The target is a YdhG-like domain-containing protein from the Terrabacteria group, possibly just one domain of it.

Target sequence: MHVFEEYISKIGNPELKQRTQDILQWVEDTFPQLEPRIAWNQPMFTDHGTFIIGFSVAKHHISVAPEAKGINQFSADIVQAGYDHGKNLFRMKESLPVDYPLLKKIIEFNIEDKADCSTFWRK

Starting nanobody sequence: QVQLVESGGGMVQPGGSLRLSCAASGFAFSYYHMSWVRRAPGKGPEWVSVIYAFSGRKSYADSVEGRFTISRDNAKNTLYLQMNSLKPEDTALYYCARGAGRTRLEGLYWGQGTQVTVSS

Structure prediction before any mutation:
Amino acid sequence: MHVFEEYISKIGNPELKQRTQDILQWVEDTFPQLEPRIAWNQPMFTDHGTFIIGFSVAKHHISVAPEAKGINQFSADIVQAGYDHGKNLFRMKESLPVDYPLLKKIIEFNIEDKADCSTFWRK
Amino acid sequence: QVQLVESGGGMVQPGGSLRLSCAASGFAFSYYHMSWVRRAPGKGPEWVSVIYAFSGRKSYADSVEGRFTISRDNAKNTLYLQMNSLKPEDTALYYCARGAGRTRLEGLYWGQGTQVTVSS
């Protein structure tokens, strides 16, 4: 959790600050094999050197970045949770609950799909 | 601290069966993909099979598909390989490994291995 402390301290919106801390801690607790890190000023998690999932905080939402393949695999679930998405990310508005079962599915999918990936990003 | 201890190897005639076990300790076993890798005499290592951590999906090298079955018991921190219809070319030192390793063996953590010998 300490690697994210500075990033979290800079979040102005108190609700999103607490929510971001809760999400990042939940990932560490649920997936202890993942390595937490900051890259490009964003909190993220890697597995054996490959990107699994990243987060960024805006004024009124948290963006989740699971790569385009993760978006495509779970696009129906993302829409059902009420979240907007683009090609490479989806947004969890502060007015909506965090869908932890969805986050779990996405992370598990990426861990398995990228089990033999030797590059940071998918090719 | 991480330990993988293989057992169940031995000598068997062609067409026979063996069941390998791998006792794991020192890590959260259920969170990791687990693999079997083998090394035949005079050859480099060959990936044999993987079982994925969360889905439980299995994958096999073409040379063993239909004959070998990988399984795991997360409550016992144990990985298994059921080997049926064994052939002389299956003779090898079989290693339990932590990680997938299907295309790259470099990131795997290996056990000490158990010898399987198939001969008439």
């Amino acid at each position: 959790m300490h690697v994210f402390e500075e990033y979290i301290s800079k979040i102005g919106n108190p609700e999103l600050k607490q929510r971001t801390q809760d999400i990042l801690q939940w990932v560490e607790d649920t997936f202890p094999q993942l390595e937490p890190r900051i890259a490009w000023n964003q909190p993220m998690f890697t597995d054996h050197g490959t990107f699994i999932i990243g987060f960024s905080v805006a004024k009124h939402h948290i963006s989740v970045a699971p790569e385009a393949k993760g978006i495509n695999q779970f696009s129906a679930d993302i829409v059902q949770a009420g979240y907007d998405h683009g090609k490479n990310l989806f947004r969890m508005k502060e007015s909506l609950p965090v869908d932890y079962p969805l986050l779990k599915k996405i992370i598990e999918f990426n861990i398995e799909d990228k089990a033999d990936c030797s590059t940071f990003w998918r090719k | 601290q991480v330990q993988l201890v293989e057992s169940g190897g031995g000598m068997v005639q062609p067409g026979g069966s063996l069941r390998l076990s791998c006792a794991a300790s020192g890590f959260a076993f259920s969170y990791y993909h687990m693999s079997w890798v083998r090394r035949a005499p005079g050859k480099g290592p060959e990936w044999v099979s993987v079982i994925y951590a969360f889905s439980g999906r299995k994958s096999y090298a073409d040379s063993v598909e239909g004959r070998f079955t990988i399984s795991r018991d997360n409550a016992k921190n144990t990985l298994y390989l059921q080997m049926n219809s064994l052939k002389p070319e299956d003779t090898a030192l079989y290693y339990c490994a932590r990680g997938a390793g299907r295309t790259r063996l470099e990131g795997l953590y290996w056990g000490q291995g158990t010898q399987v010998t198939v001969s008439s």

Numbering is sequential along each chain, with no antibody scheme. The target site combines helix residues, including Glu108, Ile111 and Glu112, with loop residues Phe31 to Gln33, Ala115, Asp116 and Ser118. All structures and effects described here are computed predictions, and real binding may differ. Mutations are always in the nanobody, whose binding loops are CDR1, CDR2 and CDR3, and each step starts from the running best.

Problem: What does Phe54Val + Ala100Pro + Arg102Tyr, spanning CDR2 and CDR3, do to the starting design?

Solution: It is expected to reduce affinity greatly. Phe54 lies against the target's Phe31, Glu108 and Ile111, Ala100 touches target Ala115, and Arg102 makes a backbone hydrogen bond to target Asp116. The variant has no reliable predicted placement, and the three effects cannot be separated.

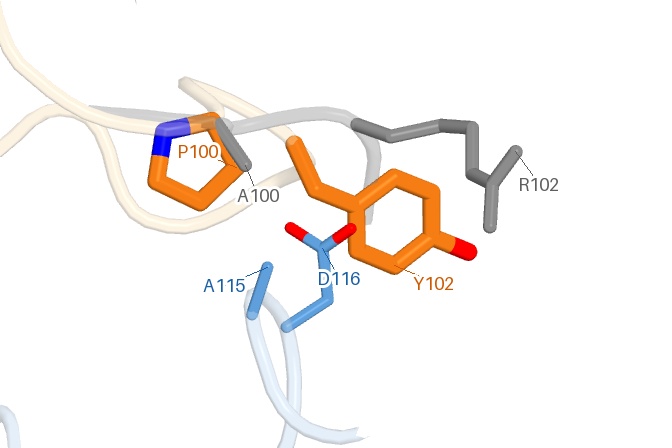
Arg102Tyr and Ala100Pro are overlaid on the earlier pose near target Ala115 and Asp116, with old side chains gray, new ones orange and target residues blue. Each close-up shows one of several predicted models, with close polar atoms joined by dashes; the description keeps to bonds found in a majority of the models.

Problem: How does Tyr32Asn in CDR1 fare?

Solution: Predicted affinity falls. Tyr32 rests against the target's Gln33, whereas with asparagine the binding geometry is uncertain. The short amide probably cannot replace the ring's broad surface.

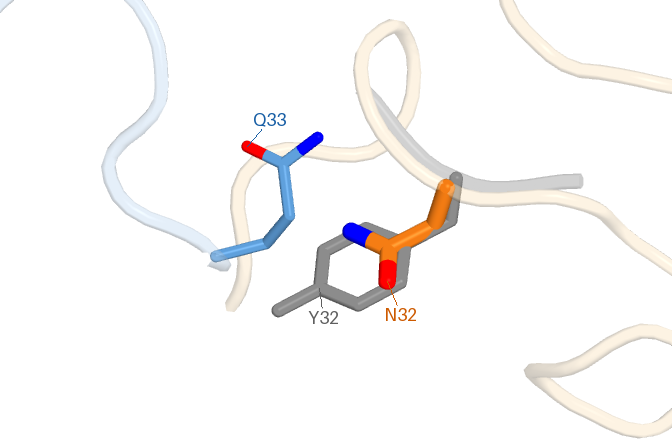
Tyr32Asn is shown beside target Gln33.

Problem: What follows from Tyr52His in CDR2?

Solution: A large reduction in affinity is expected. Tyr52 leans on the target's Glu112, and the histidine variant cannot be placed with confidence. That single contact does not explain so large a loss.

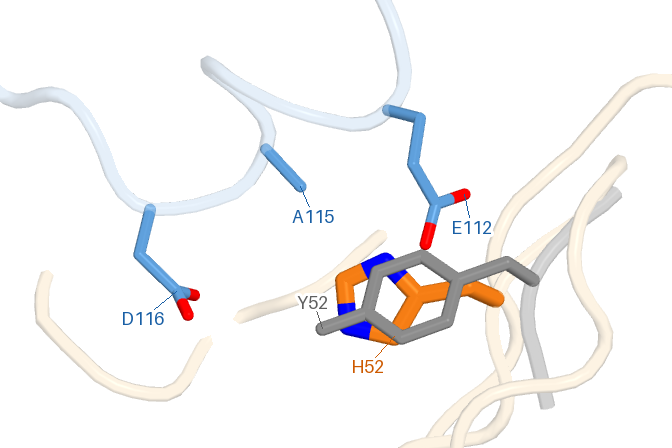
Tyr52His appears with target Glu112, Ala115 and Asp116.

Problem: What does Phe54Tyr do in CDR2?

Solution: It is expected to enhance affinity and joins the running best. The ring keeps its contacts with the target's Phe31, Glu108 and Ile111, while the added hydroxyl allows a hydrogen bond to target Gln33. Tyrosine seems to suit a hydrophobic patch with a polar rim. Elsewhere, binder Thr103 gains a backbone hydrogen bond to Asp116, and Ala100 loses touch with Ala115.

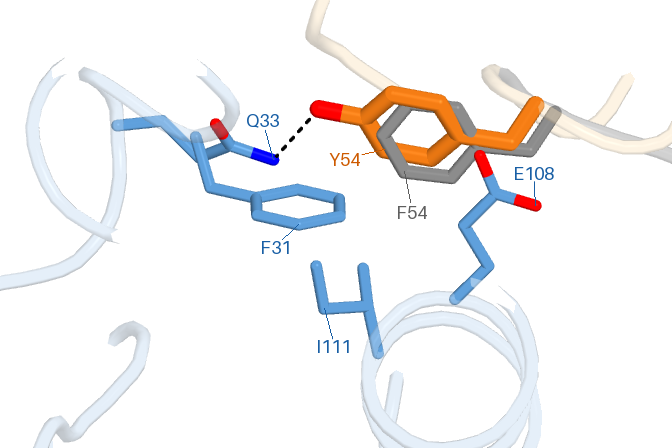
Phe54Tyr is shown among target Phe31, Gln33, Glu108 and Ile111.

Problem: What about Tyr31Gln + His33Leu + Arg104Thr, in CDR1 and CDR3?

Solution: Affinity is expected to drop sharply. In the running best, Tyr31 touches target Pro32, His33 meets target Glu112 and hydrogen-bonds to the Ile111 backbone, and Arg104 lies against target Asp116 and Ser118. No dependable complex emerges for the variant. Leucine cannot make histidine's hydrogen bond, though any of the mutations could be responsible.

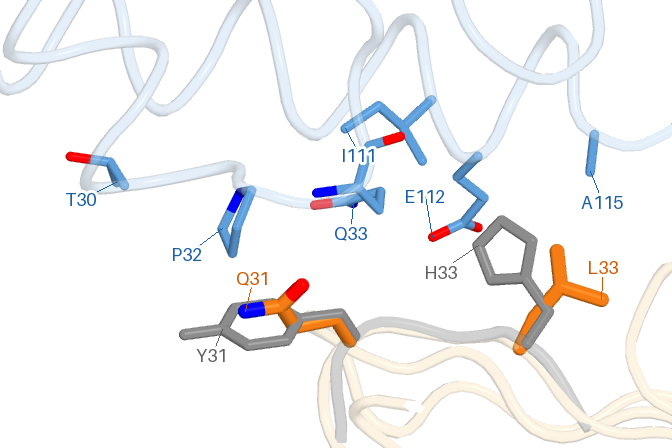
His33Leu and Tyr31Gln are overlaid on the earlier pose near target Pro32, Gln33, Ile111 and Glu112.

Problem: How does Tyr52Thr in CDR2 compare with the running best?

Solution: It is expected to reduce affinity. The smaller threonine only grazes the target's Glu112. Binder Tyr54 and Ser55 gain backbone hydrogen bonds to that glutamate, but Arg57 loses its salt bridge to it, and Gly101 and Thr103 lose their backbone bonds to target Asp116. The losses apparently outweigh the gains.

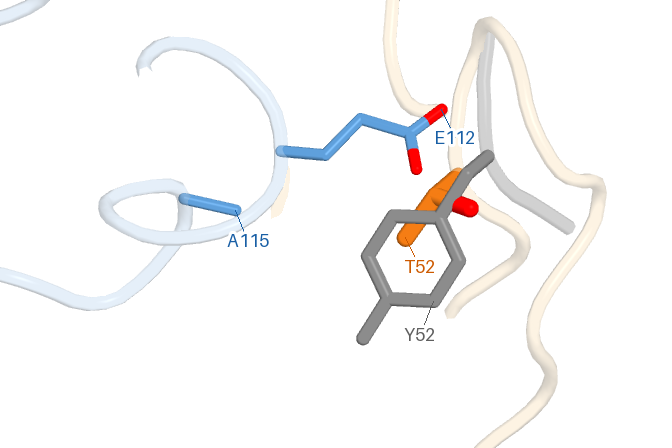
Tyr52Thr appears beside target Glu112 and Ala115.

Problem: What happens with Tyr52Thr + Ser55Tyr, both in CDR2?

Solution: The pair is expected to enhance affinity greatly, and both are carried forward. Thr52 now touches and hydrogen-bonds to the target's Glu112. Tyr55 trades serine's hydrogen bond to Glu112 for a backbone one and lies against both Glu112 and target Phe109. The backbones of binder Ala53 and Tyr54 also bond to the glutamate, although Thr103 lets go of Asp116 and Arg104 of Ser118.

Since Tyr52Thr alone is unfavorable, Ser55Tyr makes the difference here, perhaps because its ring steadies the loop around Glu112. Whether it would help without Thr52 is untested.

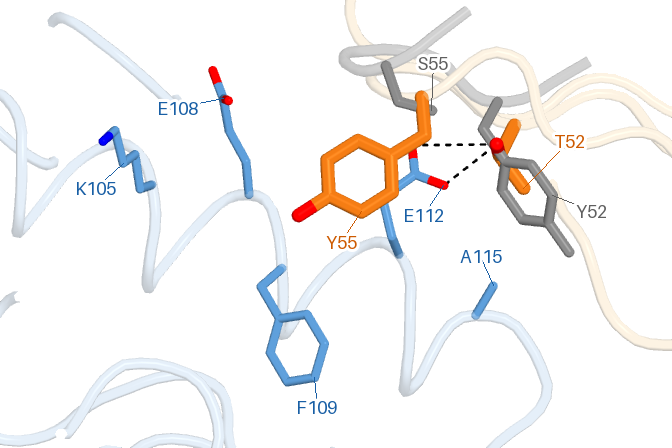
Ser55Tyr and Tyr52Thr are shown with target Glu108, Phe109 and Glu112.

Problem: What is the effect of Arg57Asn in CDR2?

Solution: Predicted affinity is essentially unchanged, and the running best keeps Arg57. Arginine hydrogen-bonds to the backbone of target Glu112, which asparagine hardly reaches. Shifts in CDR3 may compensate: Thr103 bonds to the target's Asp116 backbone, and Arg104 moves from target His48 to Ser118.

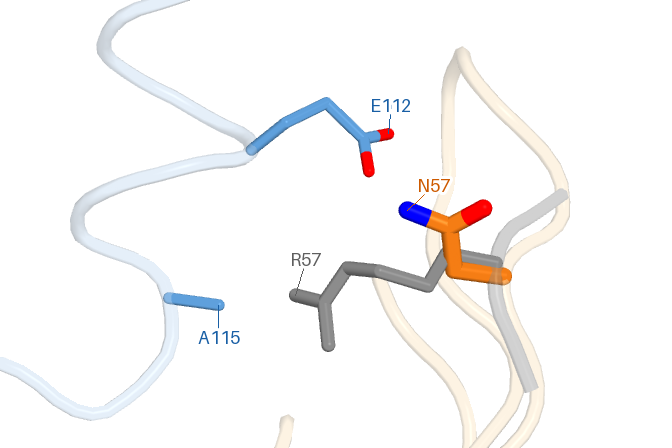
Arg57Asn appears near target Glu112 and Ala115.

Problem: How does Ala100Pro in CDR3 fare on its own?

Solution: Reduced affinity is expected. Proline keeps alanine's contact with target Ala115 and adds one with His48, but binder Gly101 and Arg102 lose their backbone hydrogen bonds to Asp116, and His33 parts from Glu112. The rigid ring may bend the loop away from its bonding geometry, a cost that extra contact does not seem to repay.

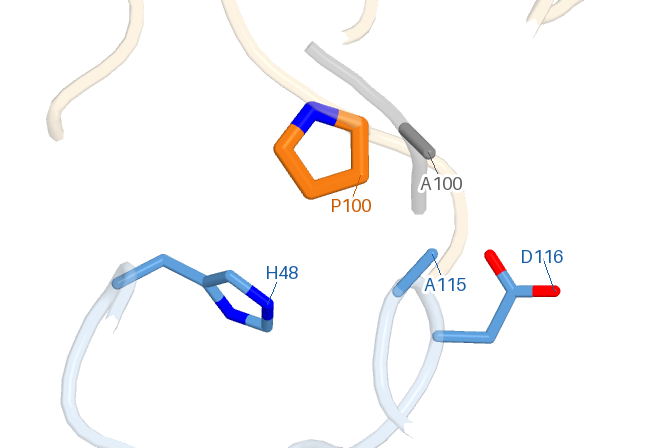
Ala100Pro is shown with target His48, Ala115 and Asp116.

Problem: What comes of Tyr54Asn + Arg57His in CDR2?

Solution: This step is expected to reduce affinity severely, leaving no trustworthy pose. It removes the ring that spans the target's Phe31, Glu108, Ile111 and Glu112, along with the arginine that bonds to the Glu112 backbone. Position 54 is the likelier cause because position 57 tolerates asparagine, but histidine may behave differently.

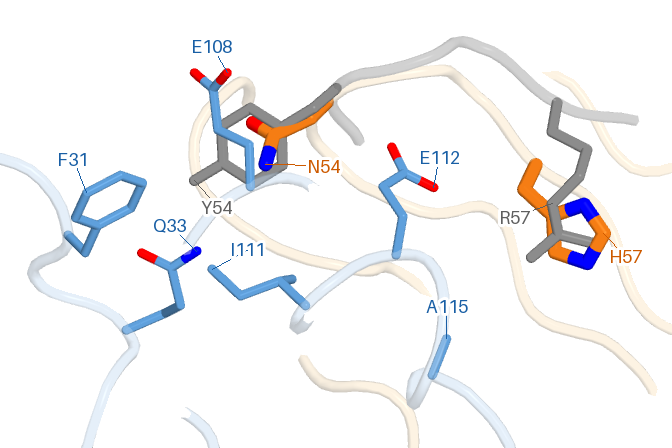
Tyr54Asn and Arg57His appear with target Phe31, Gln33, Ile111 and Glu112.

Problem: What does Tyr54Leu do in the same loop?

Solution: Computed affinity falls steeply, and the nanobody has no clear placement. Leucine is hydrophobic, but it lacks both the flat ring that meets target Phe31 and Ile111 and the hydroxyl that reaches Gln33. Since phenylalanine supports a defined interface in the starting design, aromatic shape probably matters here.

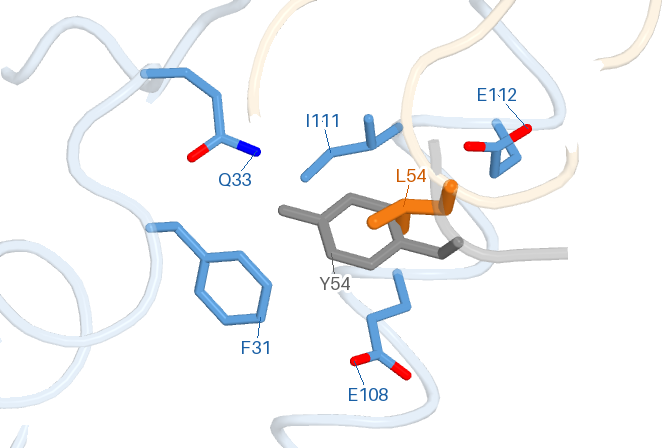
Tyr54Leu is shown among target Phe31, Gln33, Glu108, Ile111 and Glu112.

Problem: How does the design respond to His33Val + Arg104Tyr, in CDR1 and CDR3?

Solution: Much weaker binding is predicted. His33 hydrogen-bonds to the target's Ile111 backbone and nestles against Ile111, Glu112 and Ala115, while Arg104 touches target His48. The variant's pose is unreliable. Valine's side chain cannot supply that bond, but the new tyrosine may also contribute.

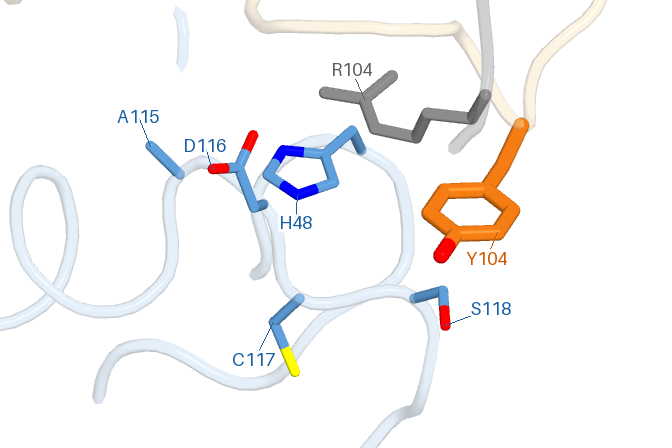
Arg104Tyr is overlaid on the earlier pose near target His48, Asp116 and Ser118.

Problem: What follows from Tyr32Leu + His33Asp in CDR1?

Solution: They are expected to reduce affinity greatly, and no convincing complex is modelled. The ring against target Gln33 disappears, as does the histidine bonded to Ile111. Aspartate would also bring negative charge near target Glu112, a plausible penalty that this step does not isolate.

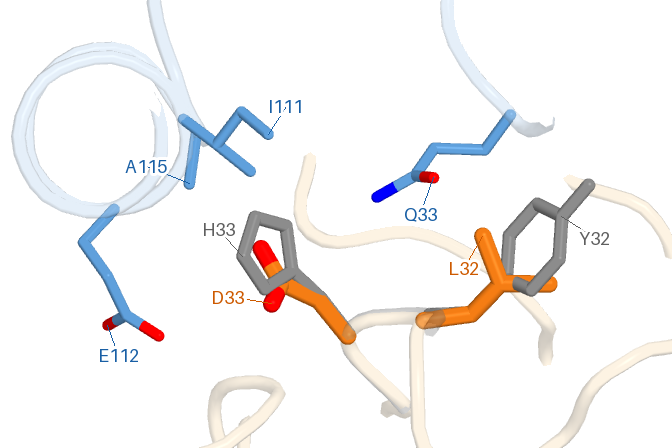
His33Asp and Tyr32Leu are overlaid on the earlier pose near target Gln33, Ile111 and Glu112.

Problem: What about Tyr54Ser + Ala100Tyr, in CDR2 and CDR3?

Solution: A large loss of affinity is expected, with the pose left in doubt. Serine is probably too small to cover the target's Phe31 and Ile111, consistent with the other nonaromatic replacements at 54. Tyrosine may also crowd the spot where Ala100 meets target Ala115.

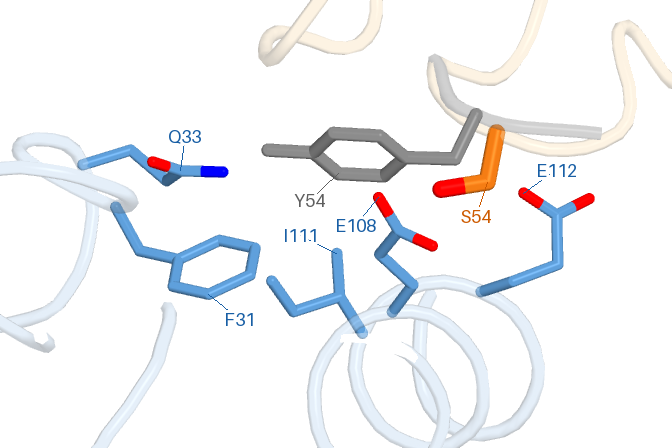
Tyr54Ser appears with target Phe31, Gln33, Glu108, Ile111 and Glu112.

Problem: What happens with Ser30Arg + Ala53Val + Glu106Asp, one mutation in each CDR?

Solution: The combination is expected to enhance affinity and becomes the running best. Binder positions 30 and 106 have no lasting target contact before or after, and Val53 keeps alanine's backbone bond to target Glu112. Thr103 regains its backbone bond to target Asp116, while His33 loses contact with Glu112 and Arg104 with His48. These shifts do not clearly explain the gain.

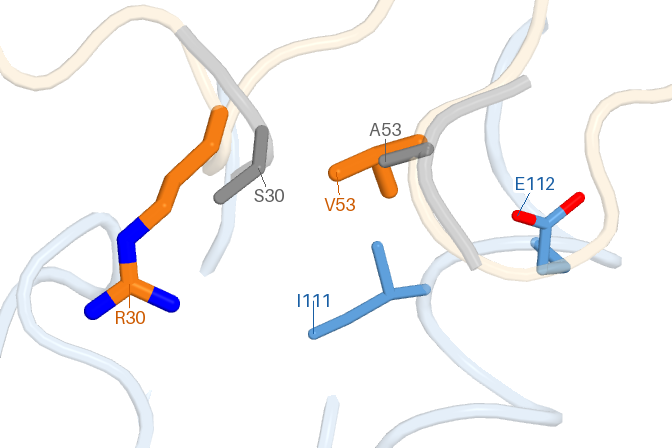
Ala53Val and Ser30Arg are shown with target Ile111 and Glu112.

Problem: How does Val53Trp + Arg57His + Arg104Asn, in CDR2 and CDR3, turn out?

Solution: Predicted affinity drops greatly, and the variant cannot be positioned reliably. Bulky tryptophan might disturb the backbone bond from position 53 to target Glu112. However, the step also replaces Arg57, now salt-bridged to that glutamate, and Arg104, which touches target Ser118, so the cause stays open.

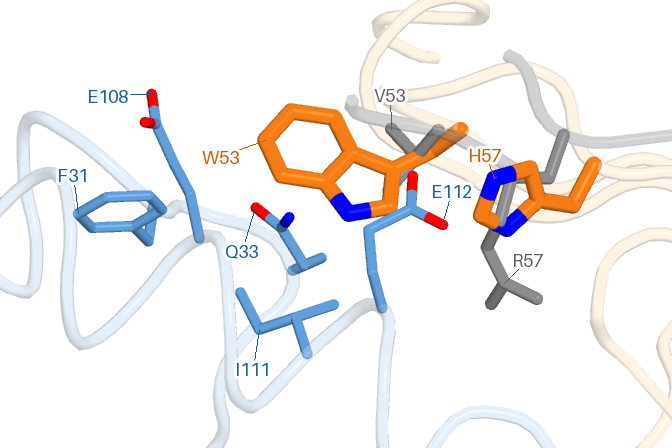
Val53Trp and Arg57His appear near target Phe31, Glu108, Ile111 and Glu112.

Problem: What is the effect of Tyr55Val in CDR2?

Solution: It is expected to reduce affinity. Valine keeps the contact and backbone bond with target Glu112 but no longer reaches Phe109. The binder also loses Thr52's packing against Glu112, Arg57's salt bridge and Thr103's bond to Asp116, suggesting that the ring helps seat the wider interface.

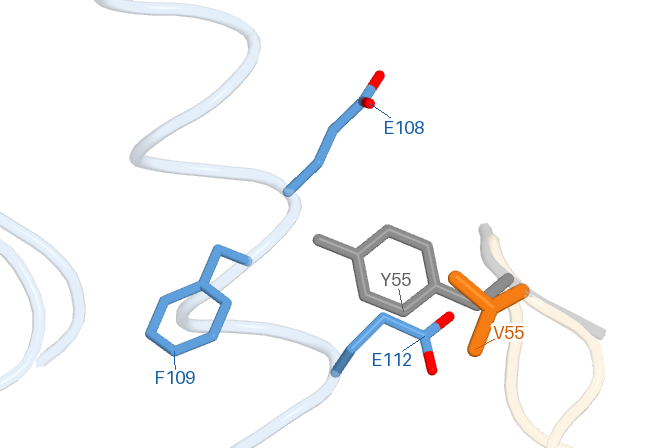
Tyr55Val is shown beside target Glu108, Phe109 and Glu112.

The overall best design carries Ser30Arg + Tyr52Thr + Ala53Val + Phe54Tyr + Ser55Tyr + Glu106Asp. Its interface is confidently modelled, and its predicted affinity is far above that of the start.

Final sequence: QVQLVESGGGMVQPGGSLRLSCAASGFAFRYYHMSWVRRAPGKGPEWVSVITVYYGRKSYADSVEGRFTISRDNAKNTLYLQMNSLKPEDTALYYCARGAGRTRLDGLYWGQGTQVTVSS

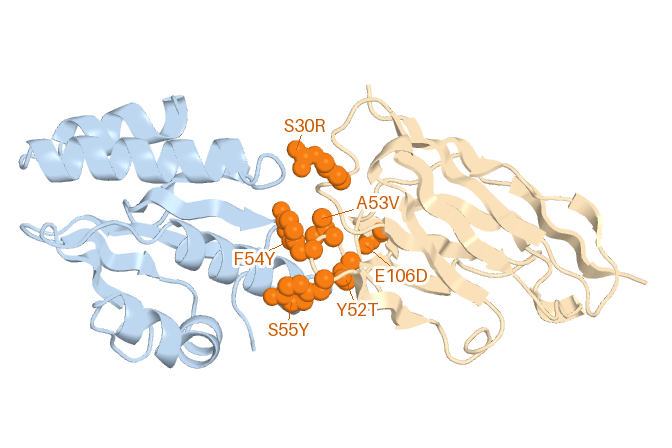
The final complex shows the target in pale blue and the binder in pale orange, with side chains that differ from the start as orange spheres.

Against this target, the predictions favor a CDR2 that surrounds Glu112 with hydrogen bonds, from Thr52 and the backbone of positions 53 to 55. They favor tyrosine at 54, covering target Phe31 and Ile111 while bonding to Gln33, and tyrosine at 55, reaching target Phe109. Threonine at 52 does best alongside that second ring. Arg57 adds a salt bridge, though asparagine does about as well where tested.

On either side, the favored binder keeps Tyr31 and Tyr32 against target Pro32 and Gln33, His33 bonded to the Ile111 backbone, a small Ala100 beside Ala115, and a CDR3 backbone able to bond to Asp116. The predictions argue against nonaromatic residues at 54, valine at 55, histidine at 52, asparagine at 32 and proline at 100. Replacing His33 also looks risky, although it is only tested together with other mutations.